# Designing a nanobody against a DUF503 protein

The target is a DUF503 domain-containing protein from Epsilonproteobacteria.

Target sequence: MTLTYANLRIDLPFVSSKKGRRAIINSIKERLSKLNCSLLDISGEYPKEAEIAISFLSPNEQSAISKIEKIETLLETKFPEIEAVLTYDFI

Starting nanobody, numbered sequentially rather than by an antibody scheme: QLQLVESGGGLVQAGGSMRLSCAASGFTSLDRAGWHRQAPGKQRELVAKIGIISILYDDSVKGRFTISRDNTKNTVYLQMNSLKVEDTAVYYCAAADGGETLDFRYWGQGTQVTVSS

Computed backbone of the complex, before any changes:
């Protein structure tokens, strides 16, 4: 059993307000929620940056890595306009 | 012919910095690549792994090492800061060329990193 914590950092240079950022974050969270993971918006005060905490359980590290790759693919496919970095750890 | 060639290794004092490069030739893309290391008498271990946007570090190097990629040069880098004697090892570049079923199929010959106290 593997517990994964991932941190998704997103650059949103075209966003001008926290309200606009929240709408984008909610859209991302809605798509990611279908992958059976827990999601928390942990973004700070600067509206052109977003940060989402992600956690999920997996049977093993290989299946955890597979889910990370699914998250990458989903973001690349459904949100091609954003730049993001996804860092993760096994706990 | 697919090839990975590491460079940048050598001797460095503890607390110092070093940057390793891994030049890839013949690859369509470097969507998944990584660095491993093997110290004398030990098994090869993962140091850092880079995917399309994902990055994983081994706990022992977190905060000190940074993996990056330059797709225009088909090159993967490992920036190593705050080096410790226990970082002494042969460092290997690894990559998967487009395959989803293999972690890393291609490996370089390795570059020696020696950290002196």
């Amino acid at each position: 059993m593997t517990l994964t914590y991932a941190n998704l950092r997103i650059d949103l240079p075209f966003v001008s307000s926290k309200k606009g950022r929240r709408a984008i974050i909610n859209s991302i969270k809605e798509r990611l929620s279908k992958l059976n993971c827990s999601l928390l918006d942990i973004s700070g005060e600067y509206p052109k940056e977003a940060e989402i905490a992600i956690s999920f359980l997996s049977p093993n590290e290989q299946s955890a890595i597979s889910k990370i790759e699914k998250i990458e693919t989903l973001l690349e496919t459904k949100f091609p306009e954003i730049e993001a970095v996804l860092t993760y750890d096994f706990i | 012919q697919l090839q990975l060639v590491e460079s940048g290794g050598g001797l460095v004092q503890a607390g110092g910095s070093m940057r390793l490069s891994c030049a890839a030739s013949g690859f369509t893309s470097l969507d998944r690549a990584g660095w491993h290391r093997q110290a004398p008498g030990k098994q090869r271990e993962l140091v850092a792994k880079i995917g399309i946007i994902s990055i994983l570090y081994d706990d022992s190097v977190k905060g000190r090492f940074t993996i990056s990629r330059d797709n225009t040069k088909n090159t993967v880098y490992l920036q190593m800061n705050s080096l410790k004697v226990e970082d002494t090892a042969v460092y290997y570049c690894a990559a998967a060329d487009g395959g989803e079923t293999l972690d890393f199929r291609y490996w370089g010959q390795g570059t020696q990193v020696t950290v002196s106290s």

The structures and binding effects described here may be plausible, but all are predictions, not measurements.

## Design 1: serine 54 to lysine

The starting nanobody is the first reference. Its Ser54, in the CDR2 loop, hydrogen bonds to target Glu72 through both backbone and side chain, and rests against Glu72, Leu86 and Tyr88. What does lysine do here?

Result: The design is predicted to bind far worse, and the reference stays. No reliable complex emerges. Lysine could complement the glutamate's charge, but it is probably too long for the space serine occupies.

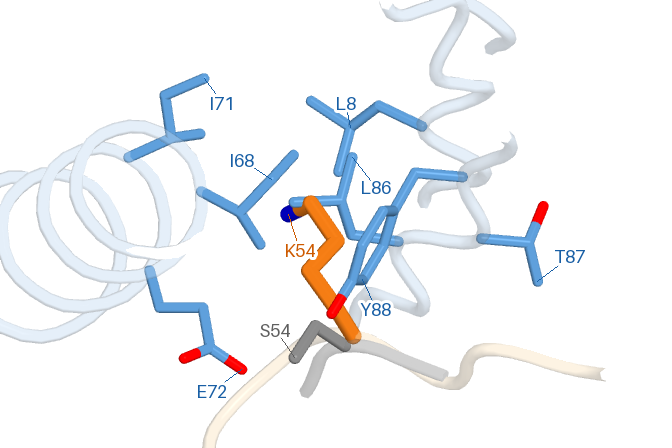
Serine 54 (gray) to lysine (orange), overlaid on the reference pose, with target residues including Glu72, Leu86 and Tyr88 in blue. Dashes in these pictures mark polar contacts in a single prediction; the description keeps to bonds found in a majority of the models.

## Design 2: arginine 32 to alanine

Binder Arg32, in CDR1, lies against target Glu69 and forms a salt bridge with it. What happens when it is shortened to alanine?

Result: Predicted binding is worse, so Arg32 stays. The binder's placement is uncertain, but losing the charge pair is a likely cause.

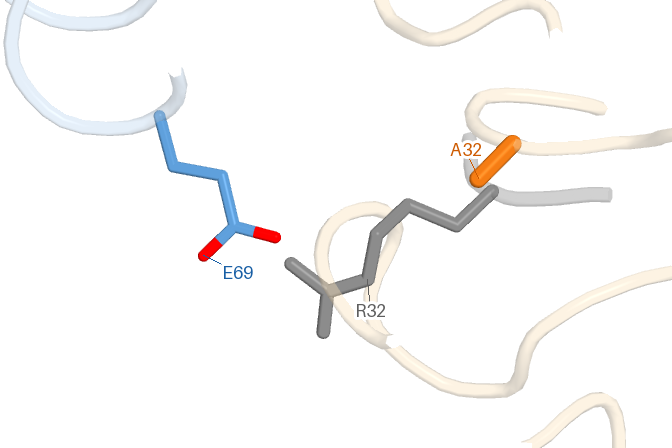
Arginine 32 to alanine, beside target Glu69.

## Design 3: isoleucine 52 to arginine

Binder Ile52, in CDR2, touches target Glu72 and hydrogen bonds to it through the backbone. How does arginine compare?

Result: This design is predicted to bind better and becomes the reference. Arg52 keeps those contacts, adds salt bridges to target Glu72 and Glu76, and hydrogen bonds to Thr73 and the backbone of Glu69. Binder Arg32 loses its packing against Glu69 but keeps the salt bridge. A long, positive side chain with several hydrogen bond donors seems well matched to this acidic helix.

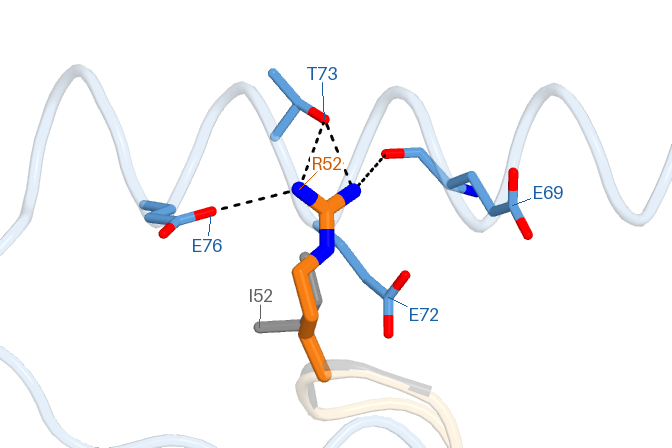
Isoleucine 52 to arginine, with target Glu69, Glu72, Thr73 and Glu76.

## Design 4: leucine 56 to isoleucine

Binder Leu56, in CDR2, leans on Tyr88 in a target strand. Does exchanging it for its isomer matter?

Result: The substitution is predicted to make binding far worse and is dropped. There is no dependable structure to inspect. Isoleucine branches closer to the backbone, which may fit poorly against the tyrosine ring.

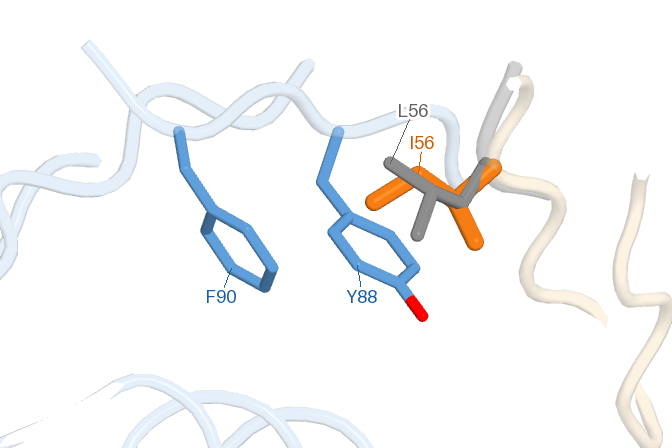
Leucine 56 to isoleucine, near target Tyr88 and Phe90.

## Design 5: leucine 56 to phenylalanine

What if binder Leu56, the neighbour of target Tyr88, becomes an aromatic phenylalanine?

Result: The design is predicted to bind about as well as the reference, which keeps leucine. Phe56 touches both Tyr88 and Phe90 on the target. There appears to be room for a ring, although the added contact brings no clear gain.

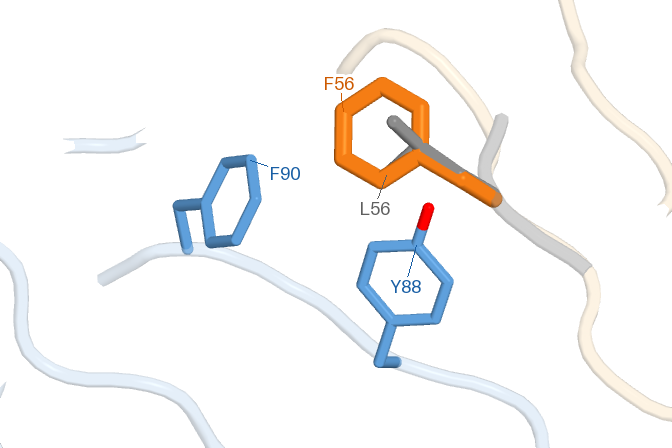
Leucine 56 to phenylalanine, near target Tyr88 and Phe90.

## Design 6: arginine 52 to asparagine

Binder Arg52 engages Glu69, Glu72, Thr73 and Glu76 along the target helix. What follows from a shorter, neutral amide?

Result: Far worse binding is predicted, and Arg52 remains. The complex cannot be modelled with confidence. Asparagine can donate hydrogen bonds, but it lacks the charge for salt bridges and probably the reach to span these residues.

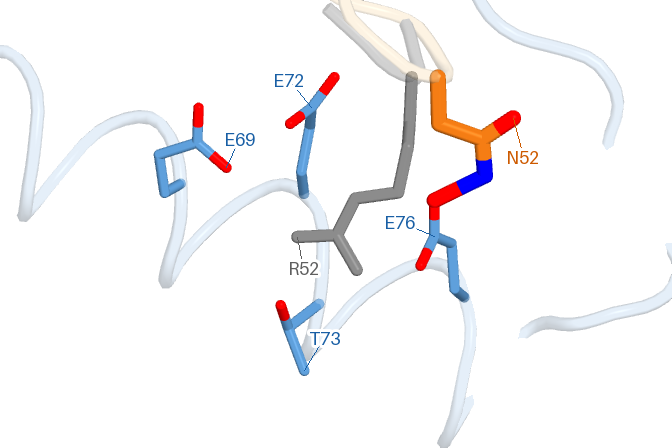
Arginine 52 to asparagine, with target Glu69, Glu72, Thr73 and Glu76.

## Design 7: isoleucine 53 to aspartate

Binder Ile53, in CDR2, nestles against target Glu72, Ala84 and Leu86, while its backbone hydrogen bonds to Glu72 and the Leu86 backbone. How does aspartate fare?

Result: It is predicted to bind far worse, with no trustworthy pose, and is set aside. The substitution likely removes hydrophobic packing while bringing a negative charge close to Glu72.

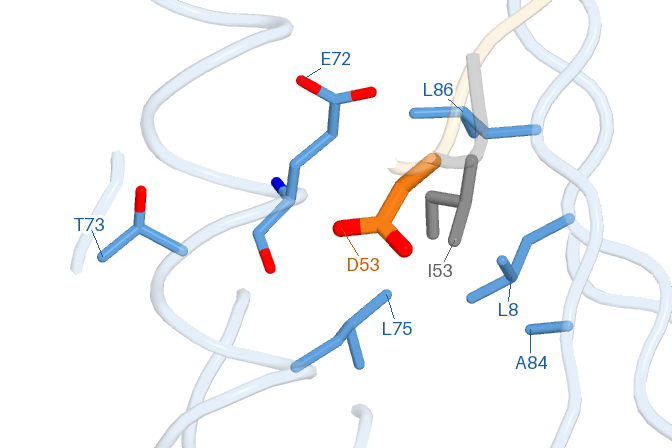
Isoleucine 53 to aspartate, overlaid on the reference pose, with target Glu72, Leu75, Ala84 and Leu86.

## Design 8: serine 54 to tyrosine

Binder Ser54 sits among target Glu72, Leu86 and Tyr88, its hydroxyl bonded to the glutamate. What happens with tyrosine, which carries its hydroxyl on a ring?

Result: The prediction is far worse binding, so serine stays. No clear binding arrangement is found. The ring probably crowds the site and holds the hydroxyl too far out to replace serine's.

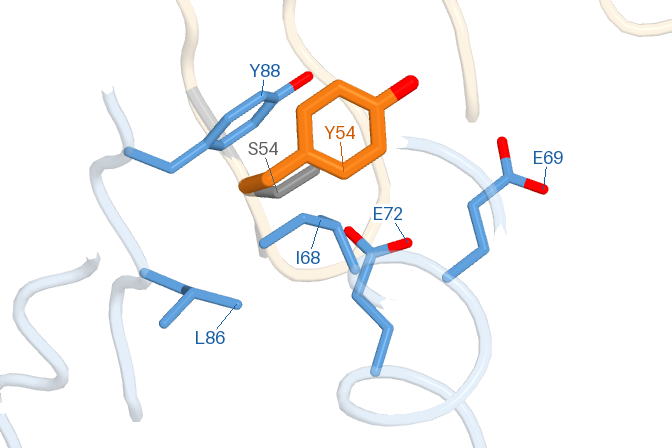
Serine 54 to tyrosine, overlaid on the reference pose, with target Ile68, Glu72, Leu86 and Tyr88.

## Design 9: serine 54 to lysine, alongside Arg52

Binder Ser54 still contacts target Glu72, Leu86 and Tyr88. Does lysine behave differently now that the reference carries Arg52?

Result: Again the design is predicted to bind far worse, has no reliable pose and is discarded. Together with the tyrosine result, this suggests a size limit at position 54.

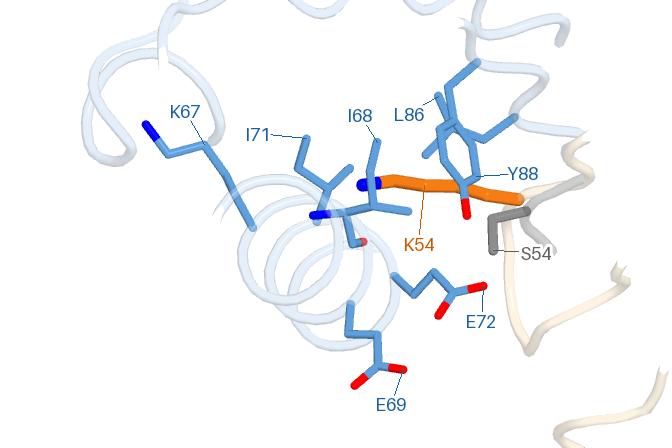
Serine 54 to lysine, overlaid on the reference pose, with target Ile68, Glu72, Leu86 and Tyr88.

## Design 10: arginine 52 to histidine

Binder Arg52 pairs with target Glu72 and Glu76 and hydrogen bonds to Glu69 and Thr73. What is the effect of histidine?

Result: Binding is predicted to be far worse, leaving the reference unchanged. The modelled placement is doubtful. Histidine is shorter and mostly uncharged at neutral pH, so it probably cannot reproduce arginine's network.

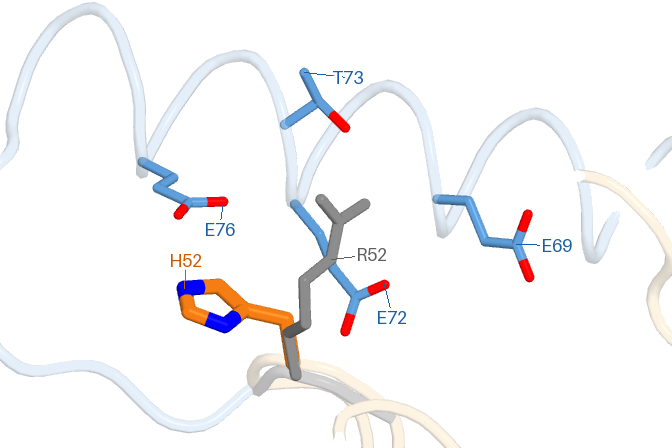
Arginine 52 to histidine, with target Glu69, Glu72, Thr73 and Glu76.

## Design 11: leucine 56 to valine

Binder Leu56 rests on target Tyr88. How does the smaller hydrophobic valine compare?

Result: This design is predicted to bind far worse and is not kept. Its contacts cannot be assigned reliably. Like isoleucine, valine branches at the beta carbon, whereas leucine and phenylalanine do not, so shape seems to matter here.

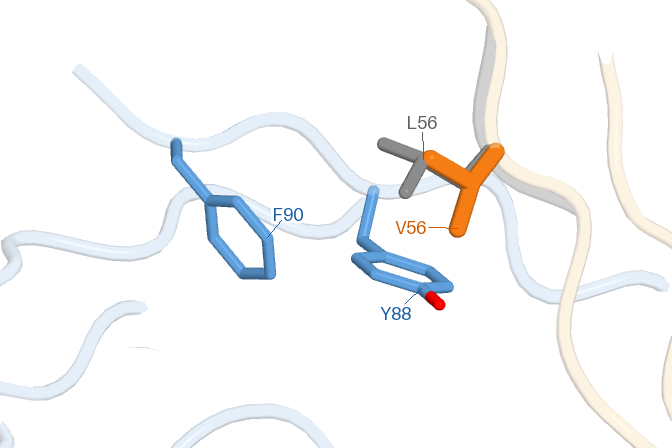
Leucine 56 to valine, overlaid on the reference pose, with target Tyr88 and Phe90.

## Design 12: isoleucine 55 to leucine

Binder Ile55, in CDR2, touches target Val85, and its backbone pairs with those of Leu86 and Tyr88, as in a beta sheet. What does leucine change?

Result: Better binding is predicted, and Leu55 joins Arg52 in the reference. It keeps the same contacts, while binder Leu102 in CDR3 gains one with target Ser66. A subtle change in fit is possible, but the contacts at position 55 do not explain the gain.

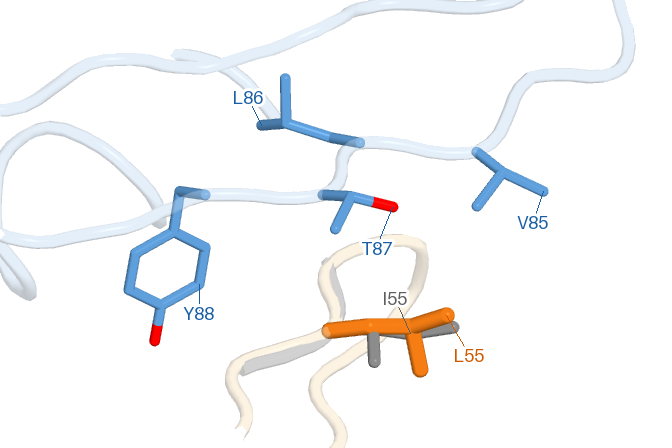
Isoleucine 55 to leucine, along target Val85, Leu86, Thr87 and Tyr88.

## Design 13: leucine 55 to serine

Binder Leu55 lies against target Val85 and shares backbone hydrogen bonds with Leu86 and Tyr88. What happens with a small, polar serine?

Result: The design is predicted to bind far worse, so Leu55 stays. The backbone bonds survive, but the Val85 contact disappears, as does that between binder Leu102 and target Ser66. Strand pairing apparently needs support from a hydrophobic side chain.

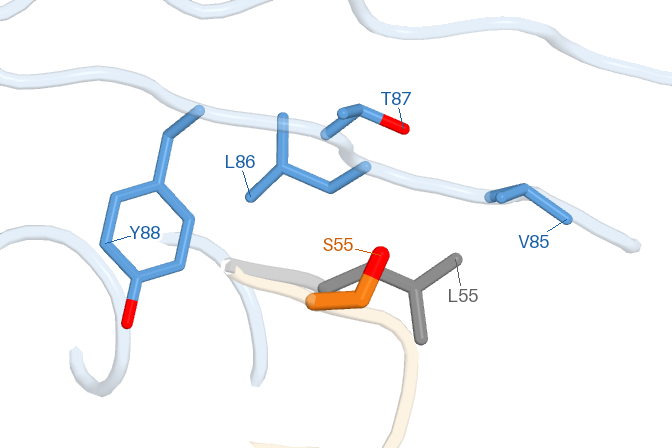
Leucine 55 to serine, along target Val85, Leu86, Thr87 and Tyr88.

## Design 14: leucine 56 to phenylalanine, alongside Leu55

Binder Leu56 still contacts target Tyr88. How does phenylalanine fare with Leu55 next to it?

Result: Predicted binding is essentially unchanged, and so the reference stays. The ring again meets target Tyr88 and Phe90, a reminder that an extra contact need not improve a design.

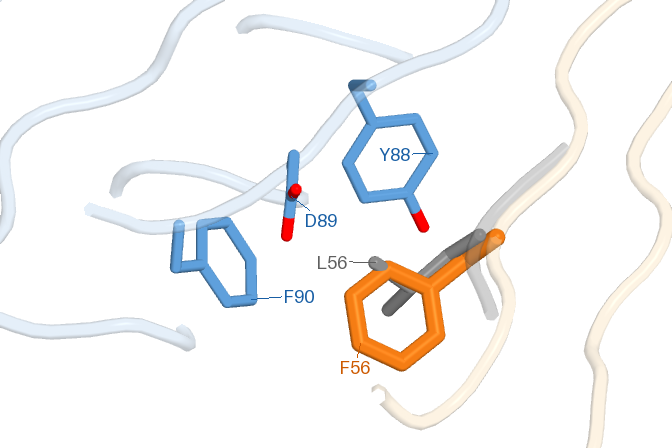
Leucine 56 to phenylalanine, with target Tyr88, Asp89 and Phe90.

## Design 15: arginine 52 to tyrosine

Binder Arg52 has salt bridges to target Glu72 and Glu76 and hydrogen bonds to Glu69 and Thr73. What does a large, neutral tyrosine do instead?

Result: It is predicted to bind worse, and arginine is retained. Tyr52 keeps the backbone bond to Glu72 and lies against Glu72 and Glu76, while binder Leu55 gains contact with target Thr87. The salt bridges and side-chain hydrogen bonds are gone, and packing probably compensates only in part.

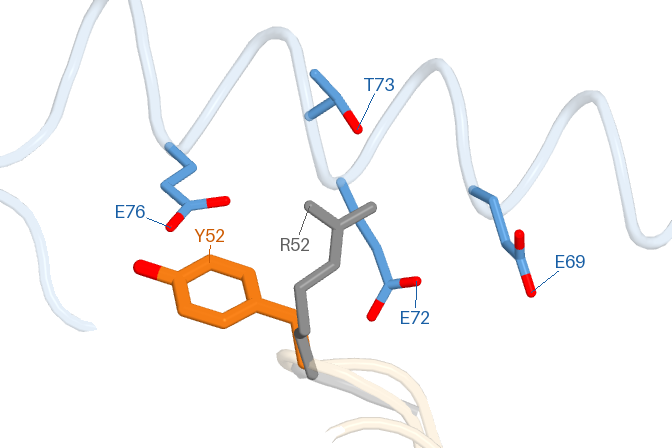
Arginine 52 to tyrosine, with target Glu69, Glu72, Thr73 and Glu76.

## Design 16: leucine 56 to aspartate

Binder Leu56 sits against target Tyr88. What about aspartate, which has similar branching and a negative charge?

Result: Far worse binding is predicted, with no convincing complex, and leucine stays. A carboxylate likely suits this aromatic patch poorly, and nearby target Asp89 may repel it.

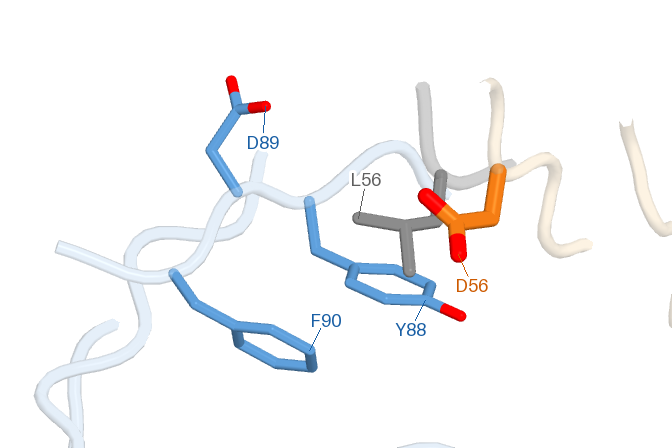
Leucine 56 to aspartate, with target Tyr88, Asp89 and Phe90.

## Design 17: lysine 49 to arginine

Binder Lys49, in CDR2, only grazes target Ile65 and Tyr88. What comes of exchanging one positive side chain for another?

Result: The design is predicted to bind far better and becomes the reference. Arg49 settles against target Ile65, while binder Ser54 loses its packing against Glu72 but keeps its hydrogen bonds. Arginine's longer reach and flat end may fill the space better, though these contacts hardly explain so large a gain.

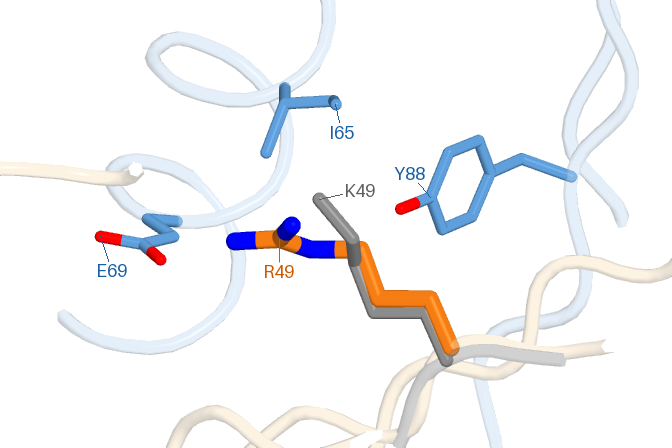
Lysine 49 to arginine, with target Ile65, Glu69 and Tyr88.

## What this target wants from a binder

The best design overall is Design 17, which combines isoleucine 52 to arginine, isoleucine 55 to leucine and lysine 49 to arginine. It is predicted to bind far better than the starting nanobody, and its interface is modelled with confidence.

Final sequence: QLQLVESGGGLVQAGGSMRLSCAASGFTSLDRAGWHRQAPGKQRELVARIGRISLLYDDSVKGRFTISRDNTKNTVYLQMNSLKVEDTAVYYCAAADGGETLDFRYWGQGTQVTVSS

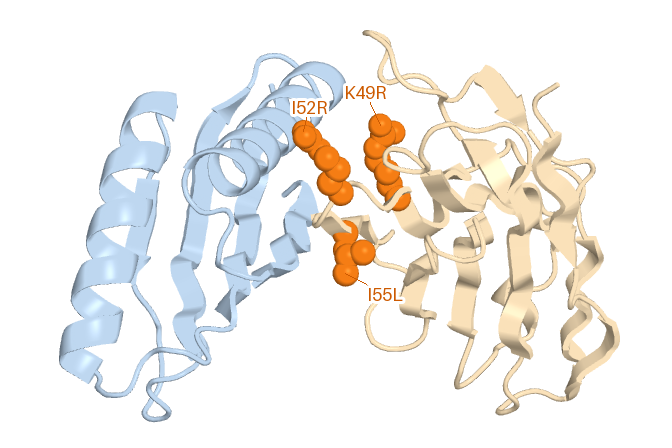
The final complex, with the target pale blue, the binder pale orange and its substituted Arg49, Arg52 and Leu55 side chains as orange spheres.

The predictions favor a CDR2 that engages both the target's acidic helix and its neighbouring strand. Facing the helix, they favor arginine at binder position 52 for Glu72 and Glu76, and arginine at 49 against Ile65, supported by CDR1 Arg32 pairing with Glu69. Between helix and strand, they favor hydrophobic Ile53 and a small Ser54 that hydrogen bonds to target Glu72.

Along the strand, they favor leucine at binder position 55, combining backbone pairing with contact to target Val85, and leucine or phenylalanine at 56 against Tyr88 and Phe90. In the final model, binder Leu102 also touches target Gln62, Ile65 and Ser66, and target Asp89 pairs with binder Lys62 while lying near the like-charged binder Asp59. These three binder positions remain untested.

The predictions argue against removing the positive charge at 32 or 52, adding bulk at 54, placing aspartate at 53 or 56, shrinking 55 to serine, or using a beta-branched side chain at 56.